Mutations in an antibody Fv against a RelE/ParE family toxin

The target was a type II toxin-antitoxin system RelE/ParE family toxin from Caulobacteraceae: MRRLDITARARRDTAAALRDSLRNFGPVAVDRYILLIEQAYADLCADPERPGARPDPEISPDLRLYPLRLSRMRVPPEDRVGRPRHIVAFRFDGATVRIVRLLHDGMDLPRRLG

The starting antibody Fv had these heavy and light chains: VH: EVQLVESGGGLVQPGGSLRLSCAASGFRFKISYMSWVRQAPGKGLEWVSVINSRRITNYADSVKGRFTISRHNSKNTLYLQMNSLRAEDTAVYYCARISVSERVWGQGTTVTVSS VL: DIVMTQSPSFLSASVGDRVTITCRASQGIDDMLAWYQQKPGKAPKLLIYAADYLSSGVPSRFSGSGSGTEFTLTISSLQPEDFATYYCQQDDIFSISTFGQGTKLEIK

Folding the sequences together gives this model.
Amino acid sequence: MRRLDITARARRDTAAALRDSLRNFGPVAVDRYILLIEQAYADLCADPERPGARPDPEISPDLRLYPLRLSRMRVPPEDRVGRPRHIVAFRFDGATVRIVRLLHDGMDLPRRLG
Amino acid sequence: EVQLVESGGGLVQPGGSLRLSCAASGFRFKISYMSWVRQAPGKGLEWVSVINSRRITNYADSVKGRFTISRHNSKNTLYLQMNSLRAEDTAVYYCARISVSERVWGQGTTVTVSS
Amino acid sequence: DIVMTQSPSFLSASVGDRVTITCRASQGIDDMLAWYQQKPGKAPKLLIYAADYLSSGVPSRFSGSGSGTEFTLTISSLQPEDFATYYCQQDDIFSISTFGQGTKLEIK
């Protein structure tokens, strides 16, 4: 199982997402979102090439994207986020999974239309 | 209402051990980040350790290798096993629930390490 | 790893004064900073999270600002119940959290 390394930018992205969730949906929603993010990071550390963890060469040759929704069903039903909107951008090697960004799926990703 | 009640503090000789407990109620313990923070007499706050819902842990360098944080989710209880205690470990130890917008702390339990 | 340095360590002020406490991080921490109030014999109480968000139940005379490496806590009109010690904290729920050394605010 690989080590987890979360970049400063990814931590900022996460804090912003959780603040928005708290403001819009309250503390129960925030707790569920934290559990989903933790589950997704654990799933990537166990298998960074799991189904849905896809390369996105339009952004960077070694960057992979993983929608949080793909870890949703691995959280107990009473703790699940209904419609998770964020995507994990990450890199990995033999020892480490590095979380680079946590992006909202409505964001305009660089070079997506390039 | 969120409540955190620490126990297990006391007087111990250098090199000794103590196990602190924190009984939690009023929130979903099993999904919460839990932390220990200490405050030496007349000094500031010092973070000690954190444990997340998946039992991933982290420690301050000053206690790493000597202290172990753990949790028992069905009992809503957080623990701190403190081994190889030193005089500088003398402090009030607070249990805390950590969330984005809320920080709830217990009243603390006192650990005194003295000959 | 990250050192949080508060200034001043002591502050003497009167009821009604505007006071400002600063906190400097040794590395950039974006907006991941919290402020706490602690009265003698009590556990700390969260005032501000994410640099400038007011915690529930905290009076509006408290405010936070800053990002990167420099942050401020401001009390716009000091009240008798505000005499306490104030701490900043690097507030990253996924990493090590460190506190500043504290600022004791005393009545003049």

The site was mostly helical. The heavy chain faced target Leu35, Glu38, Gln39 and Ala42 and reached Asp79 in a loop, while the light chain covered target Thr14, Arg19, Leu22, Arg23 and Ile34. Numbering is sequential along each chain, and residues marked heavy or light belong to the antibody. All structures were predicted and every effect came from scoring the modelled interface, so nothing was measured. Each candidate was made from the best design so far, called the parent sequence, and compared with it.

The first candidate changed light Asp92, which only grazed target Arg11, to Glu. Predicted binding was unchanged, and the mutation was not kept. Glu made the same marginal contact, suggesting that a longer side chain with the same charge added little.

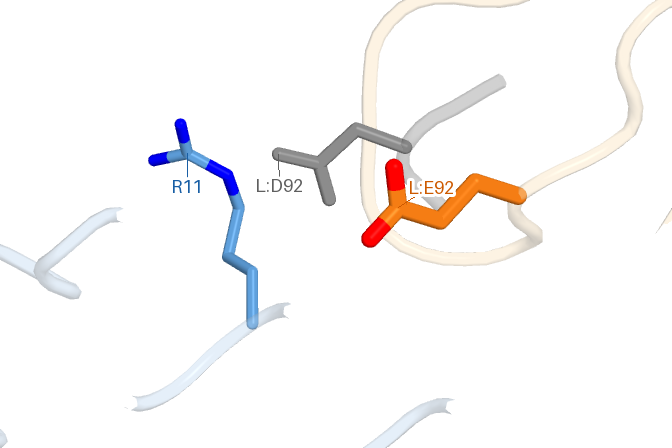
Light Asp92 to Glu is shown near target Arg11, with the old side chain gray, the new one orange and the target residue blue. Each close-up shows one of several predicted models, with close polar atoms joined by dashes; some don't hold up in repeat predictions, and the text doesn't count them.

Heavy Ile31, which rested against target Leu35, was changed to Thr. The calculation disfavored this candidate, and it was dropped. Thr could not be placed reliably, but a smaller, more polar side chain would plausibly be a poorer partner for leucine.

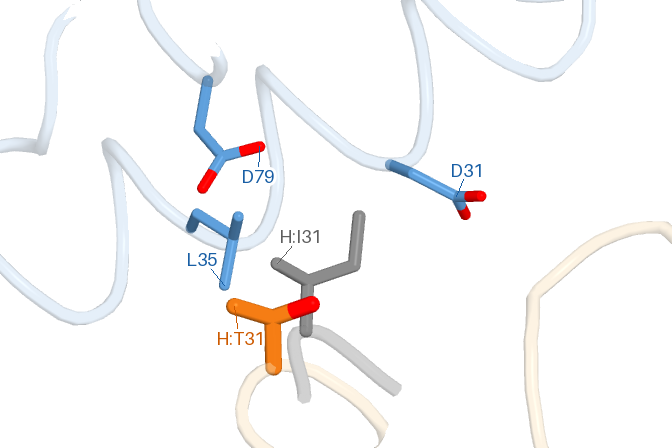
Heavy Ile31 to Thr is shown with target Asp31, Leu35 and Asp79.

The next candidate combined heavy Arg28 to Ala with light Asp30 to Asn. The arginine had formed a salt bridge with target Asp79, and the aspartate had lightly touched target Arg12. Predicted affinity was lower, so the parent sequence stayed. The binding geometry was uncertain. Each mutation removed a charge complementary to its target neighbor, and either could have been responsible.

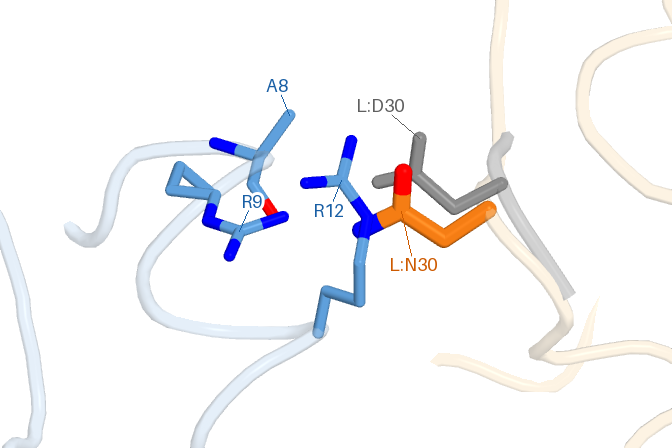
Light Asp30 to Asn is overlaid on the earlier design's pose, with target Ala8, Arg9 and Arg12.

Light Asp92, at the edge of contact with target Arg11, was then changed to Asn. This was computed to be unfavorable and was discarded. No dependable pose emerged. Since Glu had been tolerated and the similarly sized but neutral Asn was not, negative charge probably mattered more here than length.

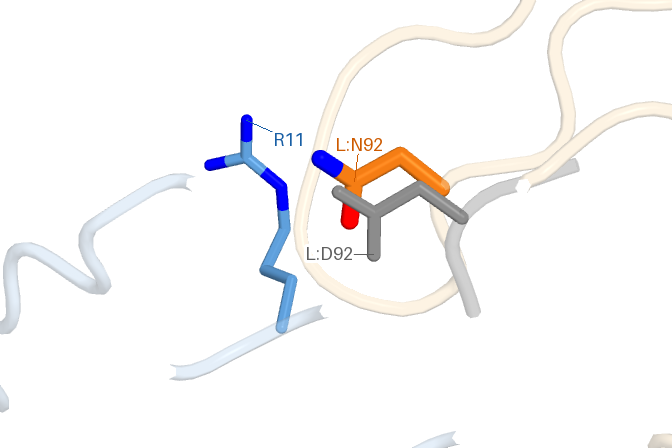
Light Asp92 to Asn is overlaid on the earlier design's pose beside target Arg11.

Heavy Ser101, a CDR-H3 residue with no consistent target contact, was changed to Leu. Predicted binding was reduced, and Ser was retained. The model was too uncertain for contacts to explain the result, though the loop may have had little room for a bulkier side chain.

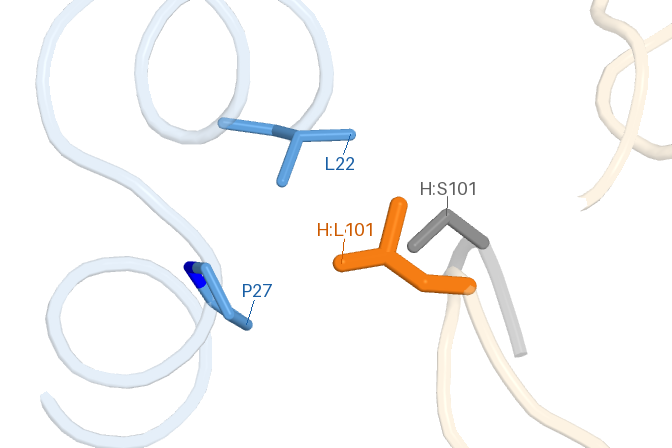
Heavy Ser101 to Leu is shown with target Leu22 and Pro27.

Heavy Ser53 to Asp was paired with light Asp92 to Tyr. The serine had hydrogen-bonded to target Glu38, while the aspartate lay just within reach of target Arg11. The pair was inferior by the score and was not carried forward. Neither new residue had a reliable position. An acid beside target Glu38 may have been repelled, and light position 92 again lost its charge, but the two effects could not be separated.

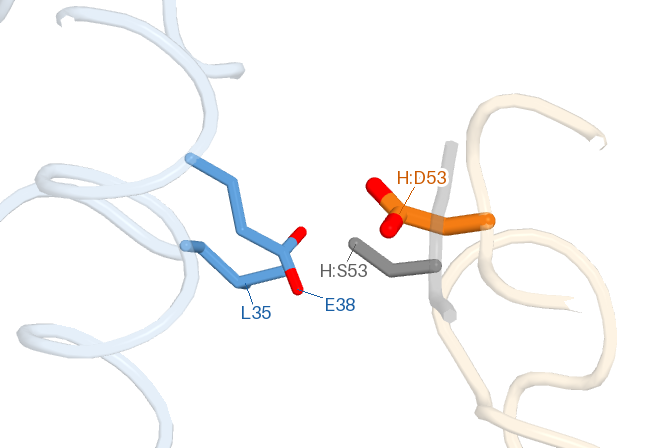
Heavy Ser53 to Asp is shown with target Leu35 and Glu38.

Another candidate carried heavy Ile31 to Phe and light Tyr53 to Arg. The isoleucine had contacted target Leu35, and the tyrosine had lain against target Arg19 and hydrogen-bonded to Arg23. Predicted affinity was about the same, leaving the parent sequence in place. Phe touched target Asp31, Leu35 and Asp79, and heavy Arg28 and Lys30 gained salt bridges to target Asp31 and Asp79, respectively. The new Arg, however, put positive charge close to target Arg19 and Arg23. Gains on the heavy chain may have offset repulsion on the light chain.

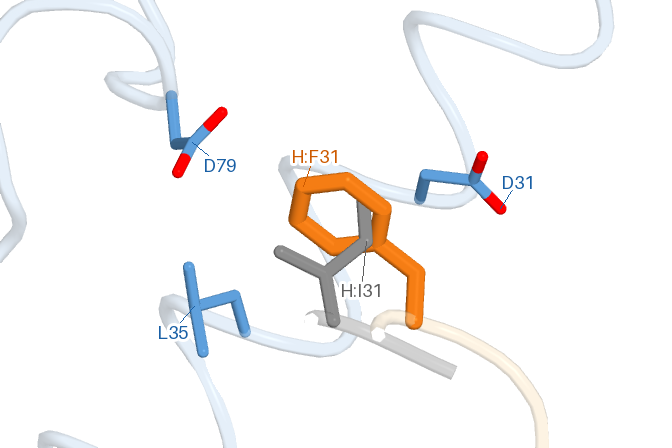
Heavy Ile31 to Phe is shown with target Asp31, Leu35 and Asp79.

Heavy Arg54 in CDR-H2 was changed to Gln. It had packed against target Glu38 and Ala42 and hydrogen-bonded to Gln39. Predicted binding was improved, and this became the parent sequence. Gln preserved those interactions and added packing against target Gln39. Elsewhere, heavy Ile56 reached target Leu4 and light Phe94 reached target Ile37. The shorter amide may have let the surfaces settle closer while still supplying the hydrogen bond.

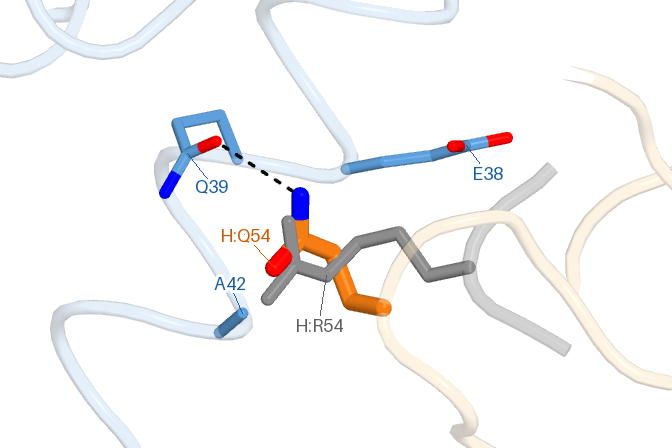
Heavy Arg54 to Gln is shown with target Glu38, Gln39 and Ala42.

Heavy Tyr33 in CDR-H1, which lay against target Glu38, was next changed to Arg. Predicted affinity was much higher, and the mutation joined heavy Gln54 in the parent sequence. Arg kept the packing and formed a salt bridge with target Glu38. Heavy Val100 also gained contact with target Asp31, as did light Phe94 with target Glu38 and Tyr41. A positive partner for this central acid was the likely source of the gain, helped by the extra packing around it.

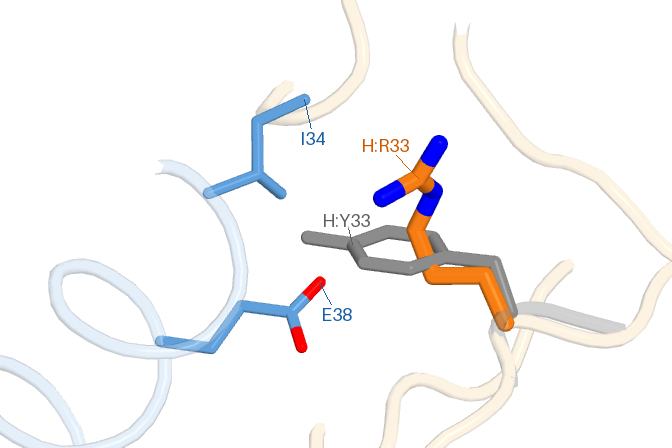
Heavy Tyr33 to Arg is shown with target Ile34 and Glu38.

Heavy Arg33, now salt-bridged to target Glu38, was changed to Asn. The mutation was disfavored by the calculation, so Arg stayed. Asn offered only a hydrogen bond to that glutamate, and heavy Val100 lost its packing against target Asp31. Together with the Tyr result, this suggested that the position preferred a long, positively charged side chain.

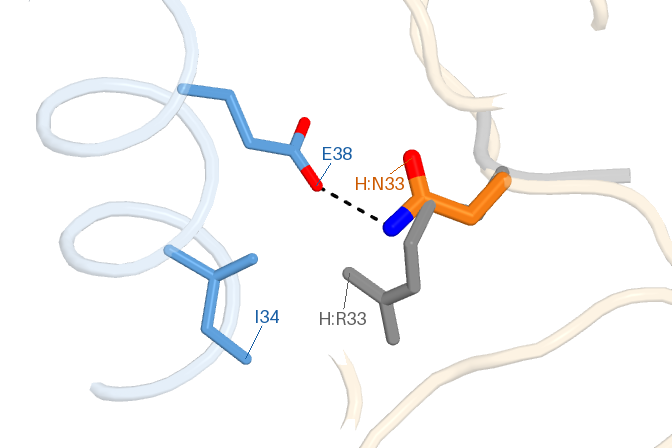
Heavy Arg33 to Asn is shown with target Ile34 and Glu38.

Heavy Gln54 to Ile replaced a residue that touched target Glu38, Gln39 and Ala42 and hydrogen-bonded to Gln39. Predicted binding was reduced, and Gln was kept. Ile still met target Glu38 and Ala42 but no longer engaged Gln39, and heavy Arg33 lost its packing and salt bridge with target Glu38. A branched, nonpolar side chain could not supply the hydrogen bond and may also have disturbed its neighbors.

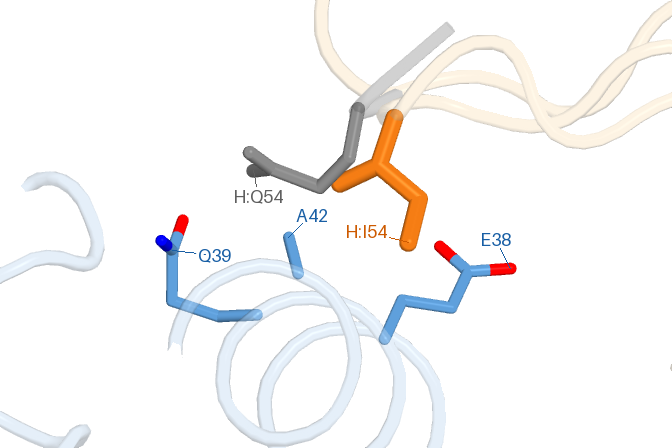
Heavy Gln54 to Ile is shown with target Glu38, Gln39 and Ala42.

Heavy Val100 in CDR-H3 was changed to Phe. Val had sat against target Pro27, Val30 and Asp31, with a backbone hydrogen bond to Asp31. The candidate was equivalent by the score and was not adopted. Phe kept that bond and packed against target Leu18, Leu22, Val30 and Ile34. It gave up packing with target Pro27 and Asp31, so it seemed to trade one surface for another of similar value.

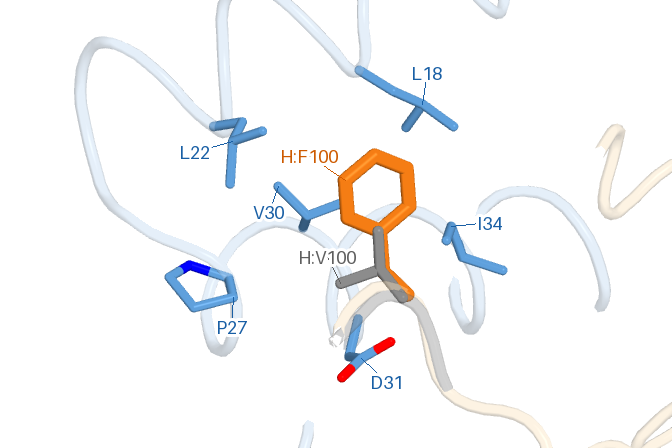
Heavy Val100 to Phe is shown with target Leu18, Leu22, Pro27, Val30, Asp31 and Ile34.

Heavy Val100 to His was combined with light Tyr53 to Lys. The valine had the same partners as before, and in this parent sequence the tyrosine rested on target Leu22. Predicted binding was essentially unchanged, and neither mutation was kept. His retained the backbone bond and met target Leu18, Val30 and Ile34, while Lys only brushed target Leu22. Among other shifts, light Asp30 gained a salt bridge to target Arg19 and light Tyr49 lost contact with target Leu22. The gains and losses may have balanced.

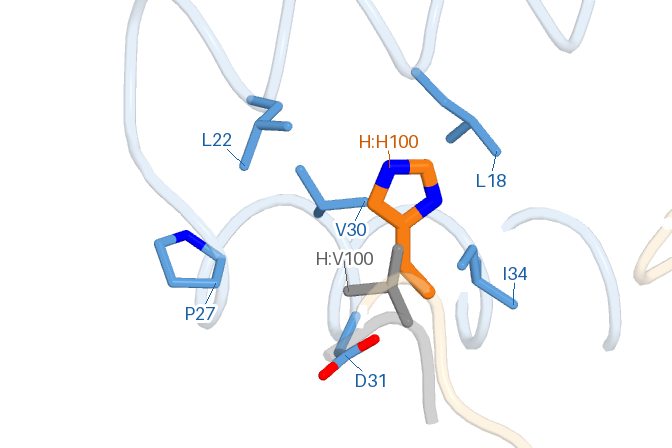
Heavy Val100 to His is shown with target Leu18, Leu22, Pro27, Val30, Asp31 and Ile34.

Heavy Ile56 to Phe came together with light Met32 to Gln. The isoleucine had touched target Leu4, and the methionine target Ala15. The calculation favored the pair, and both entered the parent sequence. Phe spread across target Leu4, Tyr41, Ala42 and Cys45, Gln stayed on target Ala15, and light Asp30 gained a salt bridge to target Arg19. Broader coverage of a hydrophobic patch was a plausible reason, although neither mutation was tested alone. The gain came even though heavy Arg33 lost its packing and salt bridge with target Glu38, and heavy Val100 its packing against target Asp31.

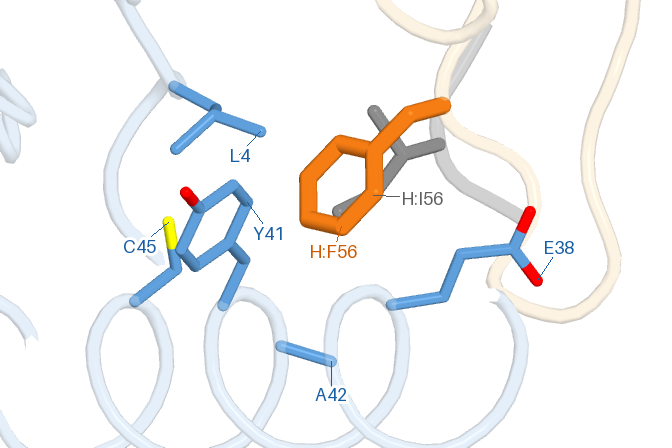
Heavy Ile56 to Phe is shown with target Leu4, Glu38, Tyr41, Ala42 and Cys45.

Heavy Ser53, still hydrogen-bonded to target Glu38, was changed to Arg. This was computed to be neutral, and Ser remained. Arg instead hydrogen-bonded to target Gln39 and the backbone of target Arg74. Heavy Ile31, Gln54 and Phe56 lost packing against target Leu35, Gln39 and Tyr41, respectively, which may have cancelled any benefit from the longer reach.

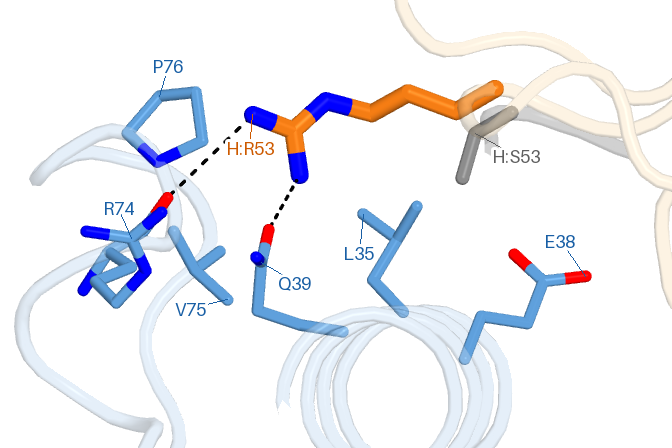
Heavy Ser53 to Arg is shown with target Leu35, Glu38, Gln39, Arg74, Val75 and Pro76.

The best design carried heavy Tyr33 to Arg, heavy Arg54 to Gln, heavy Ile56 to Phe and light Met32 to Gln. It was far superior to the start by the score, and its interface was predicted with confidence.

Its sequence was: VH: EVQLVESGGGLVQPGGSLRLSCAASGFRFKISRMSWVRQAPGKGLEWVSVINSQRFTNYADSVKGRFTISRHNSKNTLYLQMNSLRAEDTAVYYCARISVSERVWGQGTTVTVSS VL: DIVMTQSPSFLSASVGDRVTITCRASQGIDDQLAWYQQKPGKAPKLLIYAADYLSSGVPSRFSGSGSGTEFTLTISSLQPEDFATYYCQQDDIFSISTFGQGTKLEIK

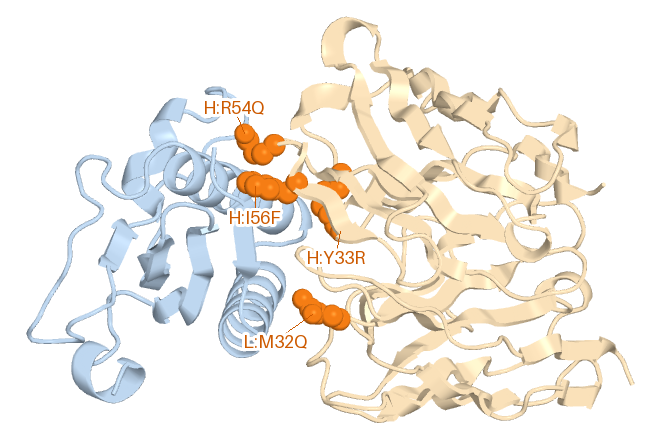
The final complex is shown with the target pale blue, the antibody pale orange and the side chains that differ from the start as orange spheres.

Overall, the predictions favored polar partners for target Glu38 and Gln39, flanked by hydrophobic packing. Gln, which both packed and hydrogen-bonded, was the best residue tried at heavy position 54. Arg was the best at heavy position 33, although its salt bridge was absent from the final model and may not be the whole explanation. Heavy Phe56, favored together with light Gln32, and light Phe94 placed aromatic rings around target Tyr41. Heavy position 31 appeared to suit a hydrophobic residue against target Leu35, while heavy position 100 accepted larger rings without benefit.

Around that core, the favored design matched the target's charges. Heavy Arg28 paired with target Glu78 and Asp79, and light Asp30, Asp31, Asp52 and Asp92 faced the basic stretch of target Arg11, Arg19 and Arg23. The predictions argued against neutralizing light position 92, giving up the hydrogen bond at heavy position 54, or using Thr at heavy 31, Asn at heavy 33 or Leu at heavy 101. On the weaker evidence of paired mutations, they also discouraged removing other complementary charges at the rim or placing an acid beside target Glu38.